The target is a glutaredoxin family protein from Actinomadura logoneensis.

Target sequence: MLGKPGCHLCDVAREVILRVVADEGVRFEERDITRDEELHREYWEQIPVTLVNGVQTDYWRVNEKRLRAAIAKRRS

Starting binder sequence: SFHRRAMRYIQRARRPEEISDDLFELLEDRHEGLRDFLASRAREIERLRRSGSASPAEIARLERRLRLWQRLLPPLRDLVRSLRRARQ

Computed backbone of the complex, before any changes:
Amino acid sequence: MLGKPGCHLCDVAREVILRVVADEGVRFEERDITRDEELHREYWEQIPVTLVNGVQTDYWRVNEKRLRAAIAKRRS
Amino acid sequence: SFHRRAMRYIQRARRPEEISDDLFELLEDRHEGLRDFLASRAREIERLRRSGSASPAEIARLERRLRLWQRLLPPLRDLVRSLRRARQ
């Protein structure tokens, strides 16, 4: 997930993602876009941004069904 | 760039009966997400103004960006409402 400190929408998205990754047994990594000028320039109006293996699946909100589908597609 | 992608996405919706359930759910999420984003950004701007943490020029830039995004809300809302009615 791409996000930043003090981001309420990021906190909401994290709750959903943590539930899904626990069920699916995959790794979760969070990146702070304020520490990377390129990420900040690209994503500062889209955060929280959800990616599966570097492929963006959602922004602003995370949909559990789409996230699970994206994880399953990774295995094919 | 992100504004252009959002506008292009709205413009691509052509006929309600050709919209899959997955695409409609995505559009609903984007509508709700845009509303949440606007509210969150407006609150952030207000906090920065009260605290004095940001210059008037920076606040003005943030407000201009907020207004750009606000212009997308009515067409997206109307599109989702139209699609929802067609699916009932």
């Amino acid at each position: 997930m791409l996000g930043k400190p003090g981001c309420h929408l990021c906190d909401v998205a994290r709750e959903v993602i943590l539930r899904v990754v626990a069920d699916e047994g995959v790794r979760f990594e969070e990146r702070d876009i304020t520490r990377d000028e390129e990420l900040h320039r690209e994503y500062w109006e889209q955060i929280p941004v959800t990616l599966v293996n570097g492929v963006q699946t959602d922004y602003w909100r995370v949909n559990e069904k789409r996230l699970r589908a994206a994880i399953a597609k990774r295995r094919s | 760039s992100f504004h252009r992608r959002a506008m292009r996405y709205i413009q691509r919706a052509r006929r309600p009966e050709e919209i899959s359930d997955d695409l409609f759910e995505l559009l609903e999420d984007r509508h709700e997400g845009l509303r949440d984003f606007l509210a969150s950004r407006a609150r952030e701007i207000e906090r920065l103004r009260r605290s004095g943490s940001a210059s008037p020029a920076e606040i003005a830039r943030l407000e201009r960006r907020l207004r750009l995004w606000q212009r997308l809300l009515p067409p997206l809302r109307d599109l989702v409402r139209s699609l929802r009615r067609a699916r009932q």

All structures and effects on binding described here are computed predictions, not measurements.

## Round 1: D36V

What does the replacement D36V, in helix 2 of the starting binder, do to predicted binding?

Result: Predicted binding is reduced. D36 rests against the target's L9 and forms a salt bridge with its R61. The variant cannot be placed reliably on the target, so its contacts are unknown, but uncharged valine could not keep that bridge. The starting design remains the parent sequence, on which the next replacement is made.

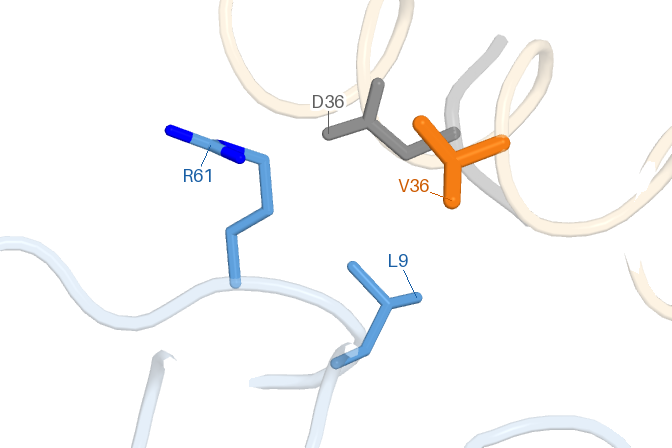
D36V beside target L9 and R61, with the old side chain in gray, the new one in orange and target residues in blue. Here and below, any dashes link polar atoms that lie close in one sampled model; the text follows the consensus of the predictions, so the two can differ.

## Round 2: S40L

How does the binder fare with S40L, which puts leucine in place of a small polar residue in helix 2?

Result: Predicted binding is essentially unchanged. Serine and leucine both touch the target's L9, and the larger side chain finds no new partner. Extra hydrophobic bulk alone seems to add little here, and the parent sequence stays as it is.

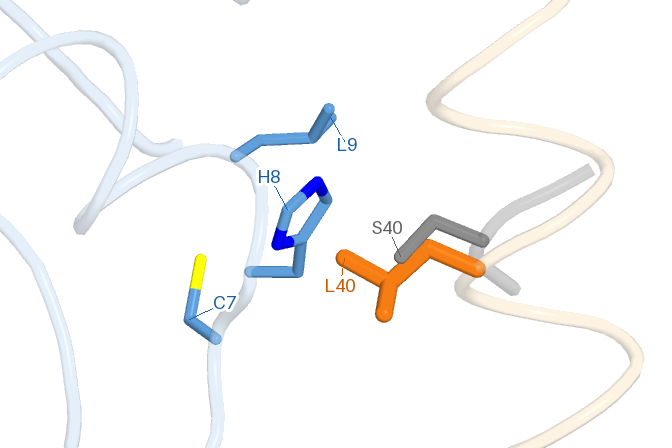
S40L with target C7, H8 and L9.

## Round 3: S40Q

What if the same binder position takes glutamine, S40Q?

Result: This variant is predicted to bind more tightly. Where serine meets only the target's L9, glutamine lies against C7 and L9 and hydrogen bonds to the backbone of H8 and L9. Its length and polar amide probably let it reach backbone groups that serine is too short for and leucine cannot bond with. S40Q enters the parent sequence.

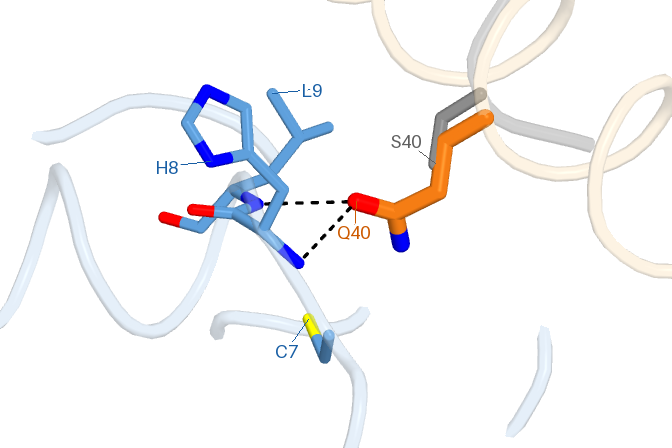
S40Q with target C7, H8 and L9.

## Round 4: A6F

A6F puts an aromatic ring on the binder's helix 1. How does predicted binding respond?

Result: Predicted binding is improved. Alanine has no lasting contact with the target, whereas F6 sits against its Y59 and W60, and burying these aromatic surfaces together is a likely source of the gain. Elsewhere, binder F2 gains contact with target E45 and binder R5 forms a salt bridge with target E42, while the bridge from binder D22 to target K65 disappears. A6F is carried forward.

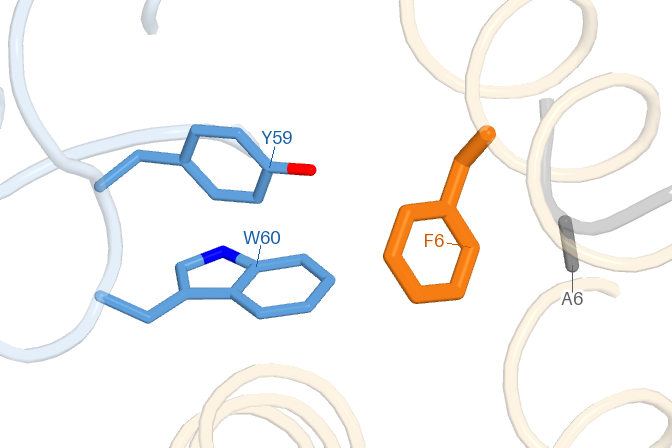
A6F with target Y59 and W60, the old binder superimposed on the new pose.

## Round 5: F6L

What follows when that ring gives way to an aliphatic side chain, F6L?

Result: The binder is predicted to bind more weakly. Leucine still touches the target's W60 but no longer reaches Y59, suggesting that it covers this patch less fully. The salt bridge from binder R5 to target E42 is also lost, and binder R41 comes near the target's similarly charged K4. The parent sequence keeps F6.

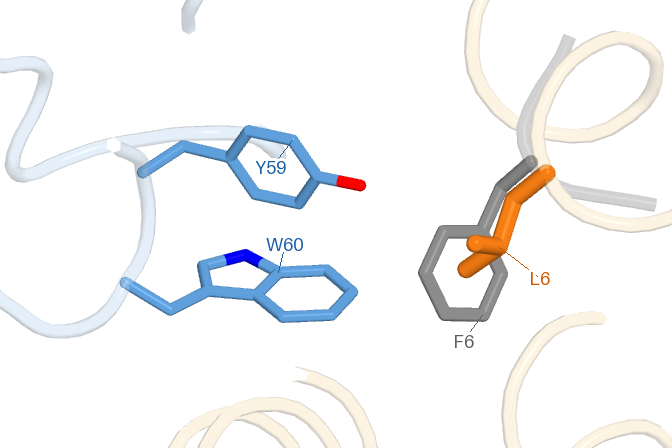
F6L with target Y59 and W60.

## Round 6: F6E, G33D and F37M

What is the combined effect of F6E in the binder's helix 1 with G33D and F37M in helix 2?

Result: Predicted binding is greatly reduced. In the parent sequence, F6 contacts target Y59 and W60, G33 just grazes target W60 and R61, and F37 lies against target E45 and W60. No dependable arrangement emerges for the variant. Removing aromatic rings while adding negative charges around W60 plausibly spoils a hydrophobic patch, but no single replacement can be blamed. None is kept.

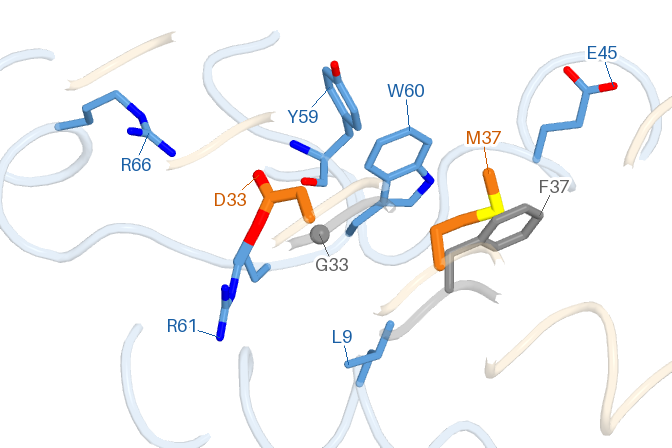
G33D and F37M with target L9, E45, Y59, W60, R61 and R66.

## Round 7: R30Q

R30Q removes a positive charge from the binder's helix 2. What is the outcome?

Result: Predicted binding stays about the same. Like arginine, glutamine rests against the target's Y59 and hydrogen bonds to it. It gives up a salt bridge with target D58 but also avoids placing a positive charge near target R66, and these effects may cancel. The parent sequence retains R30.

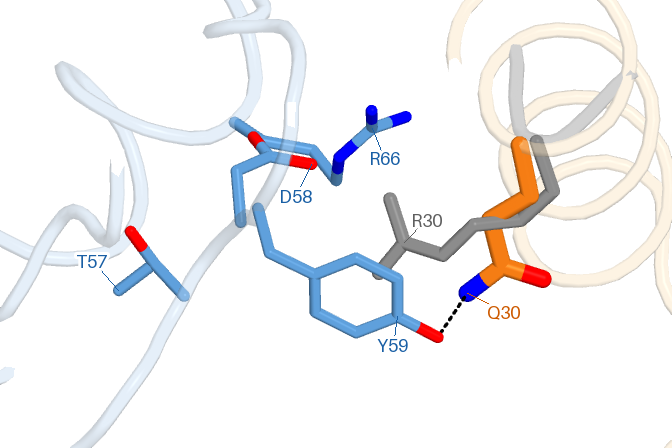
R30Q with target T57, D58, Y59 and R66.

## Round 8: R65Y

How does R65Y, in the binder's helix 3, compare with the parent sequence?

Result: It is predicted to bind more weakly. R65 lies along the target's W44 and forms a salt bridge with its E45. Tyrosine touches both and hydrogen bonds to E45, but a neutral hydroxyl may be a poorer partner for that carboxylate. Binder R5, F6 and L62 also lose their contacts with target E42, Y59 and W44, respectively, so the cost may not be purely local. R65 stays.

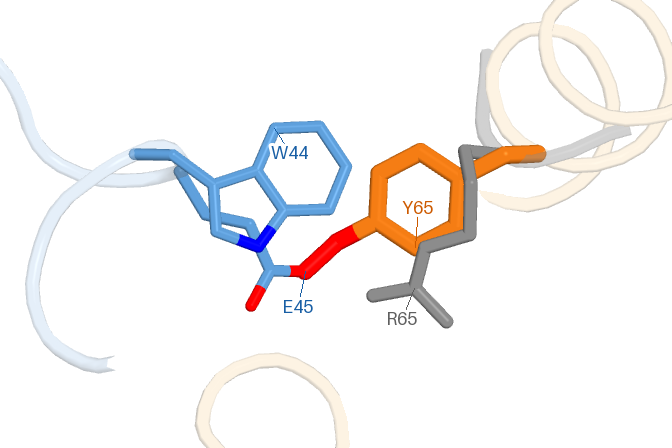
R65Y with target W44 and E45.

## Round 9: P16K

What happens when a proline in a binder loop becomes lysine, P16K?

Result: Predicted binding is improved. Neither residue makes a sustained contact with the target, so the contacts do not explain the gain. A change in loop flexibility or overall charge is possible, but remains conjecture. P16K joins the parent sequence.

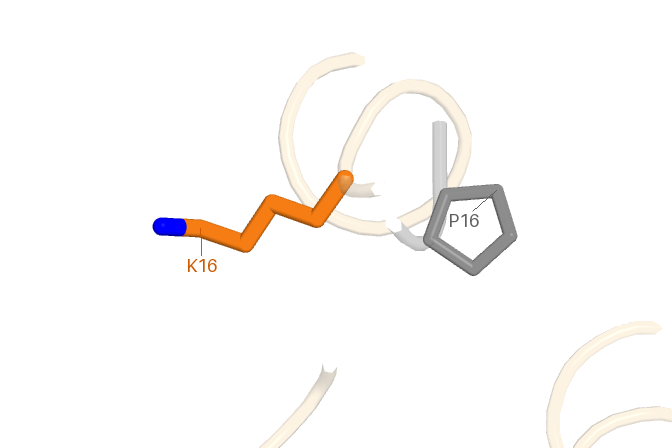
P16K, with no target residue close enough to be drawn.

## Round 10: L68E

L68E exchanges a hydrophobic residue in the binder's helix 3 for an acidic one. What does the prediction show?

Result: There is no appreciable change in predicted binding. Position 68 does not engage the target as either leucine or glutamate, which may be why it tolerates such different chemistry. The replacement is not adopted.

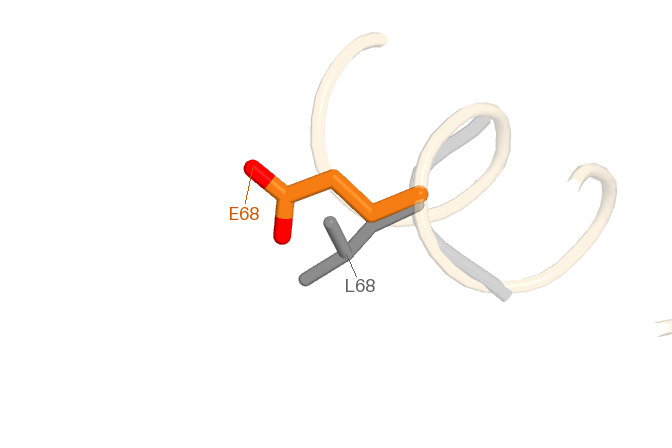
L68E, with no target residue near enough to show.

## Round 11: P74A

What is the effect of P74A, also in the binder's helix 3?

Result: Predicted binding is more or less unchanged. Alanine generally suits a helix better than proline, but neither holds a contact with the target here, and any benefit to the helix does not show in the outcome. The parent sequence keeps P74.

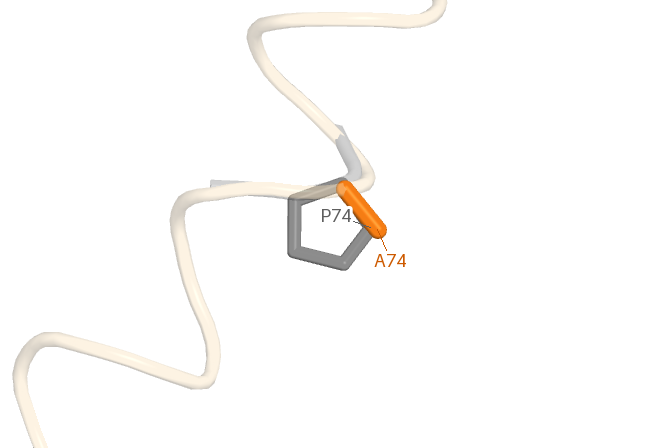
P74A, with no target residue within drawing range.

## Round 12: I59V

How does the binder respond to I59V, which trims a side chain in helix 3 by one carbon?

Result: It is predicted to bind about as tightly as before. The exchange is chemically conservative, and neither side chain has a persistent partner on the target. I59 remains in place.

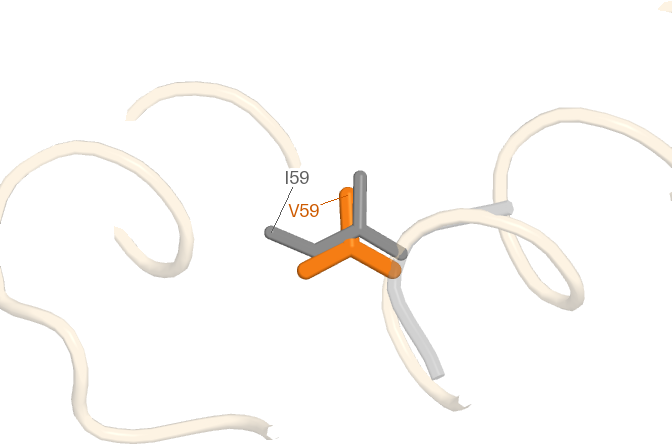
I59V, with no target residue close enough to appear.

## Round 13: R30L

What does R30L, a nonpolar replacement in the binder's helix 2, bring about?

Result: The variant is predicted to bind much more weakly. Leucine still touches the target's Y59 but loses both the hydrogen bond to it and the salt bridge with target D58. A new hydrogen bond from binder E25 to target N63 does not compensate. Glutamine gives up the same bridge in round 7 at no evident cost, so the likelier problem is the missing bond to Y59, or a nonpolar group among polar neighbours. R30 is retained.

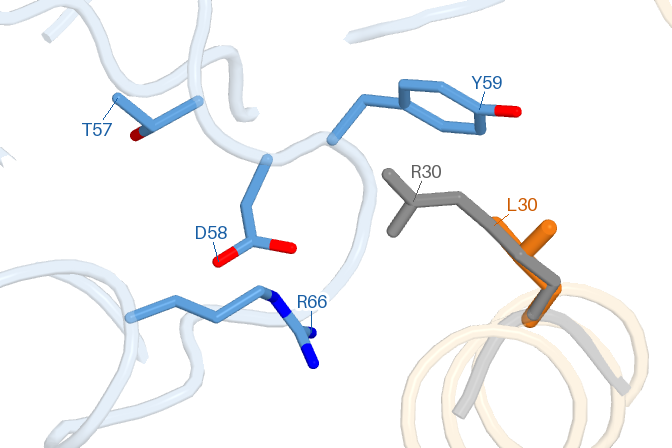
R30L with target T57, D58, Y59 and R66.

## Round 14: F6Y

F6Y adds a hydroxyl to the ring at position 6 of the binder's helix 1. How does this variant fare?

Result: Predicted binding is sharply reduced. Tyrosine meets the target's Y59 and W60 just as phenylalanine does, so the contacts leave the drop unexplained. The hydroxyl may crowd the site or be partly buried without a hydrogen-bonding partner. F6 stays in the parent sequence.

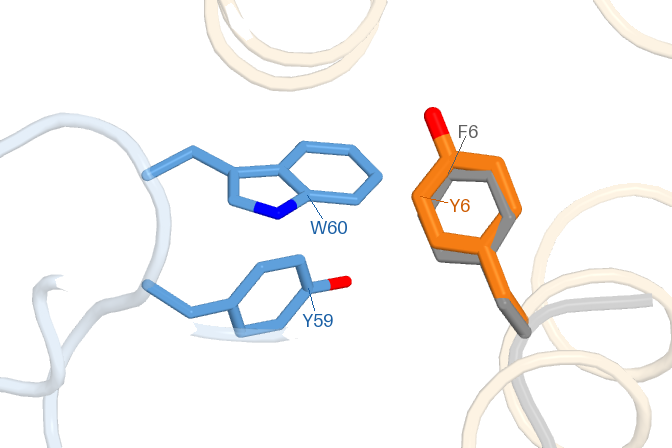
F6Y with target Y59 and W60.

## Round 15: F2V

What comes of F2V, near the start of the binder's helix 1?

Result: This design is predicted to bind far more weakly. F2 spans the target's E45, Q46, Y59 and W60, while valine reaches only Q46. Binder F6 also loses target Y59, and binder R5 its bridge to target E42, suggesting that the F2 ring helps seat helix 1. A salt bridge from binder D22 to target K65 and a hydrogen bond from binder E25 to target N63 appear but do not offset the losses. F2 is kept.

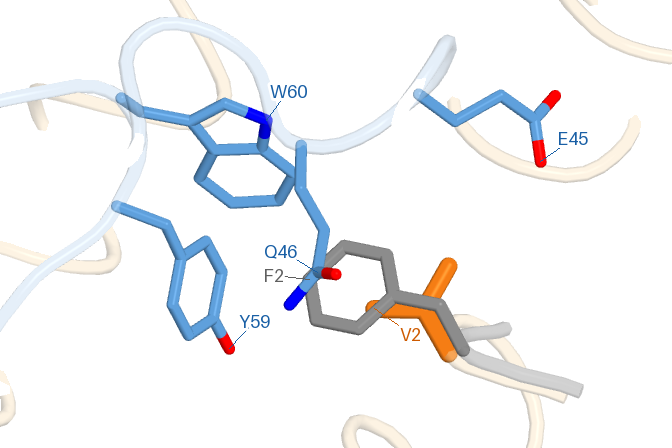
F2V with target E45, Q46, Y59 and W60.

## Round 16: M7Q, Y9F and E18D

How do M7Q and Y9F in the binder's helix 1, together with E18D in a loop, affect the prediction?

Result: The variant is predicted to bind more tightly. None of these positions is in steady contact with the target, before or after. Elsewhere, binder E25 gains a salt bridge with target K65 and binder E32 loses one with target R61, a trade that does not clearly account for the gain. All three replacements pass into the parent sequence, with their separate contributions unknown.

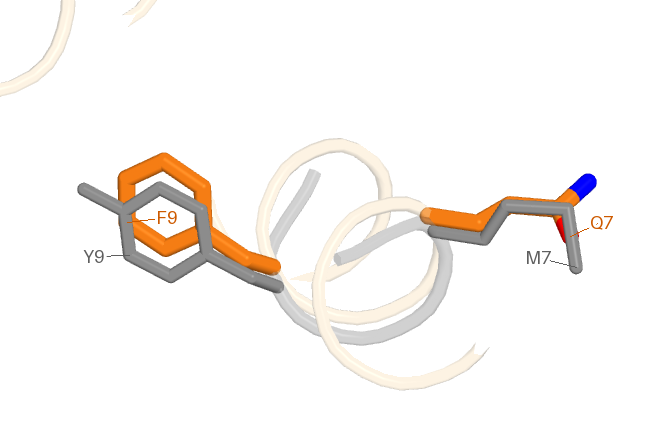
M7Q and Y9F, with no target residue near enough to be drawn.

## Round 17: F2L

What happens with leucine at position 2 of the binder's helix 1, F2L?

Result: Predicted binding is reduced. Leucine preserves the contacts with target Q46, Y59 and W60 but misses E45. Binder R5 loses its salt bridge with target E42, although binder E32 regains one with target R61. Leucine appears to fill more of this site than valine and less than phenylalanine, which fits the milder loss than in round 15. The parent sequence retains F2.

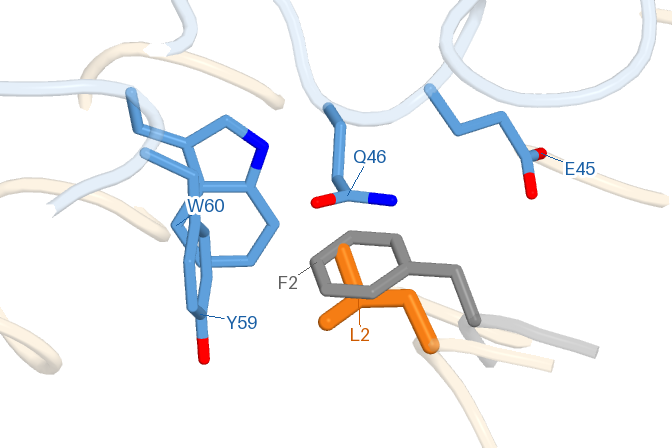
F2L with target E45, Q46, Y59 and W60.

## Round 18: D36P

How does D36P, in the binder's helix 2, compare with the parent sequence?

Result: It is predicted to bind more weakly. Proline maintains the contact with the target's L9 but cannot form aspartate's salt bridge with target R61. Proline may also strain the helix, though the loss with valine in round 1 points to the missing negative charge as a shared cause. D36 stays.

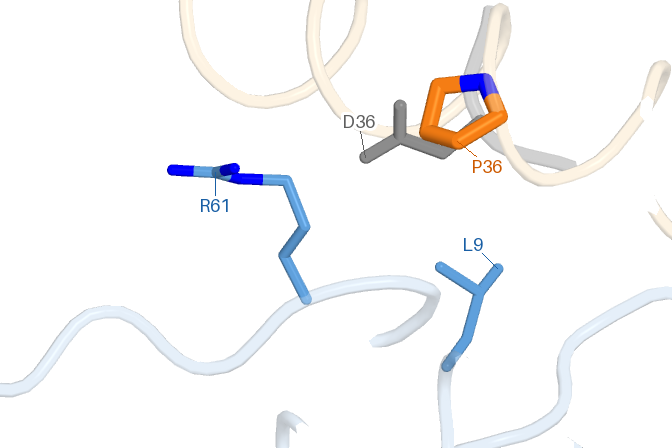
D36P with target L9 and R61.

## The final design

The best design overall is the one from round 16. It carries A6F, M7Q, Y9F, P16K, E18D and S40Q, and is predicted to bind far more tightly than the starting binder.

Final binder sequence: SFHRRFQRFIQRARRKEDISDDLFELLEDRHEGLRDFLAQRAREIERLRRSGSASPAEIARLERRLRLWQRLLPPLRDLVRSLRRARQ

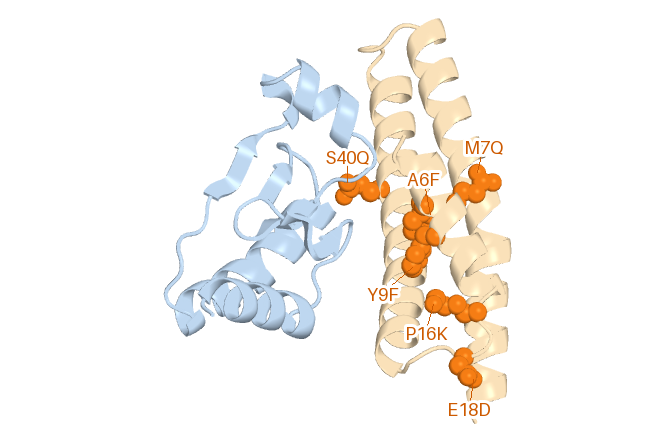
The whole final complex, with the target in pale blue, the binder in pale orange and side chains that differ from the start as orange spheres.

## What this target wants from a binder

The predictions favor hydrophobic, largely aromatic cover for the target's Y59 and W60. Binder F2 and F6 contact both, while L34, F37 and W69 also surround W60, though their roles are not tested individually. Phenylalanine is the best of the residues tried at positions 2 and 6.

Around this patch, the predictions favor polar side chains with specific partners. Glutamine at binder position 40 reaches the backbone of target H8 and L9, and arginine or glutamine at position 30 hydrogen bonds to target Y59. Aspartate at position 36 pairs with target R61, and arginine at position 65 pairs with target E45 while lying against W44. Away from the interface, the replacements tried at binder positions 59, 68 and 74 make little difference, whereas P16K and the combination of M7Q, Y9F and E18D improve predicted binding for reasons the contacts do not reveal.

The predictions argue against smaller aliphatic residues at binder positions 2 and 6, tyrosine at 6, leucine at 30, and giving up the salt bridges at 36 and 65. They also disfavor stripping aromatic rings while adding acidic side chains around the target's W60.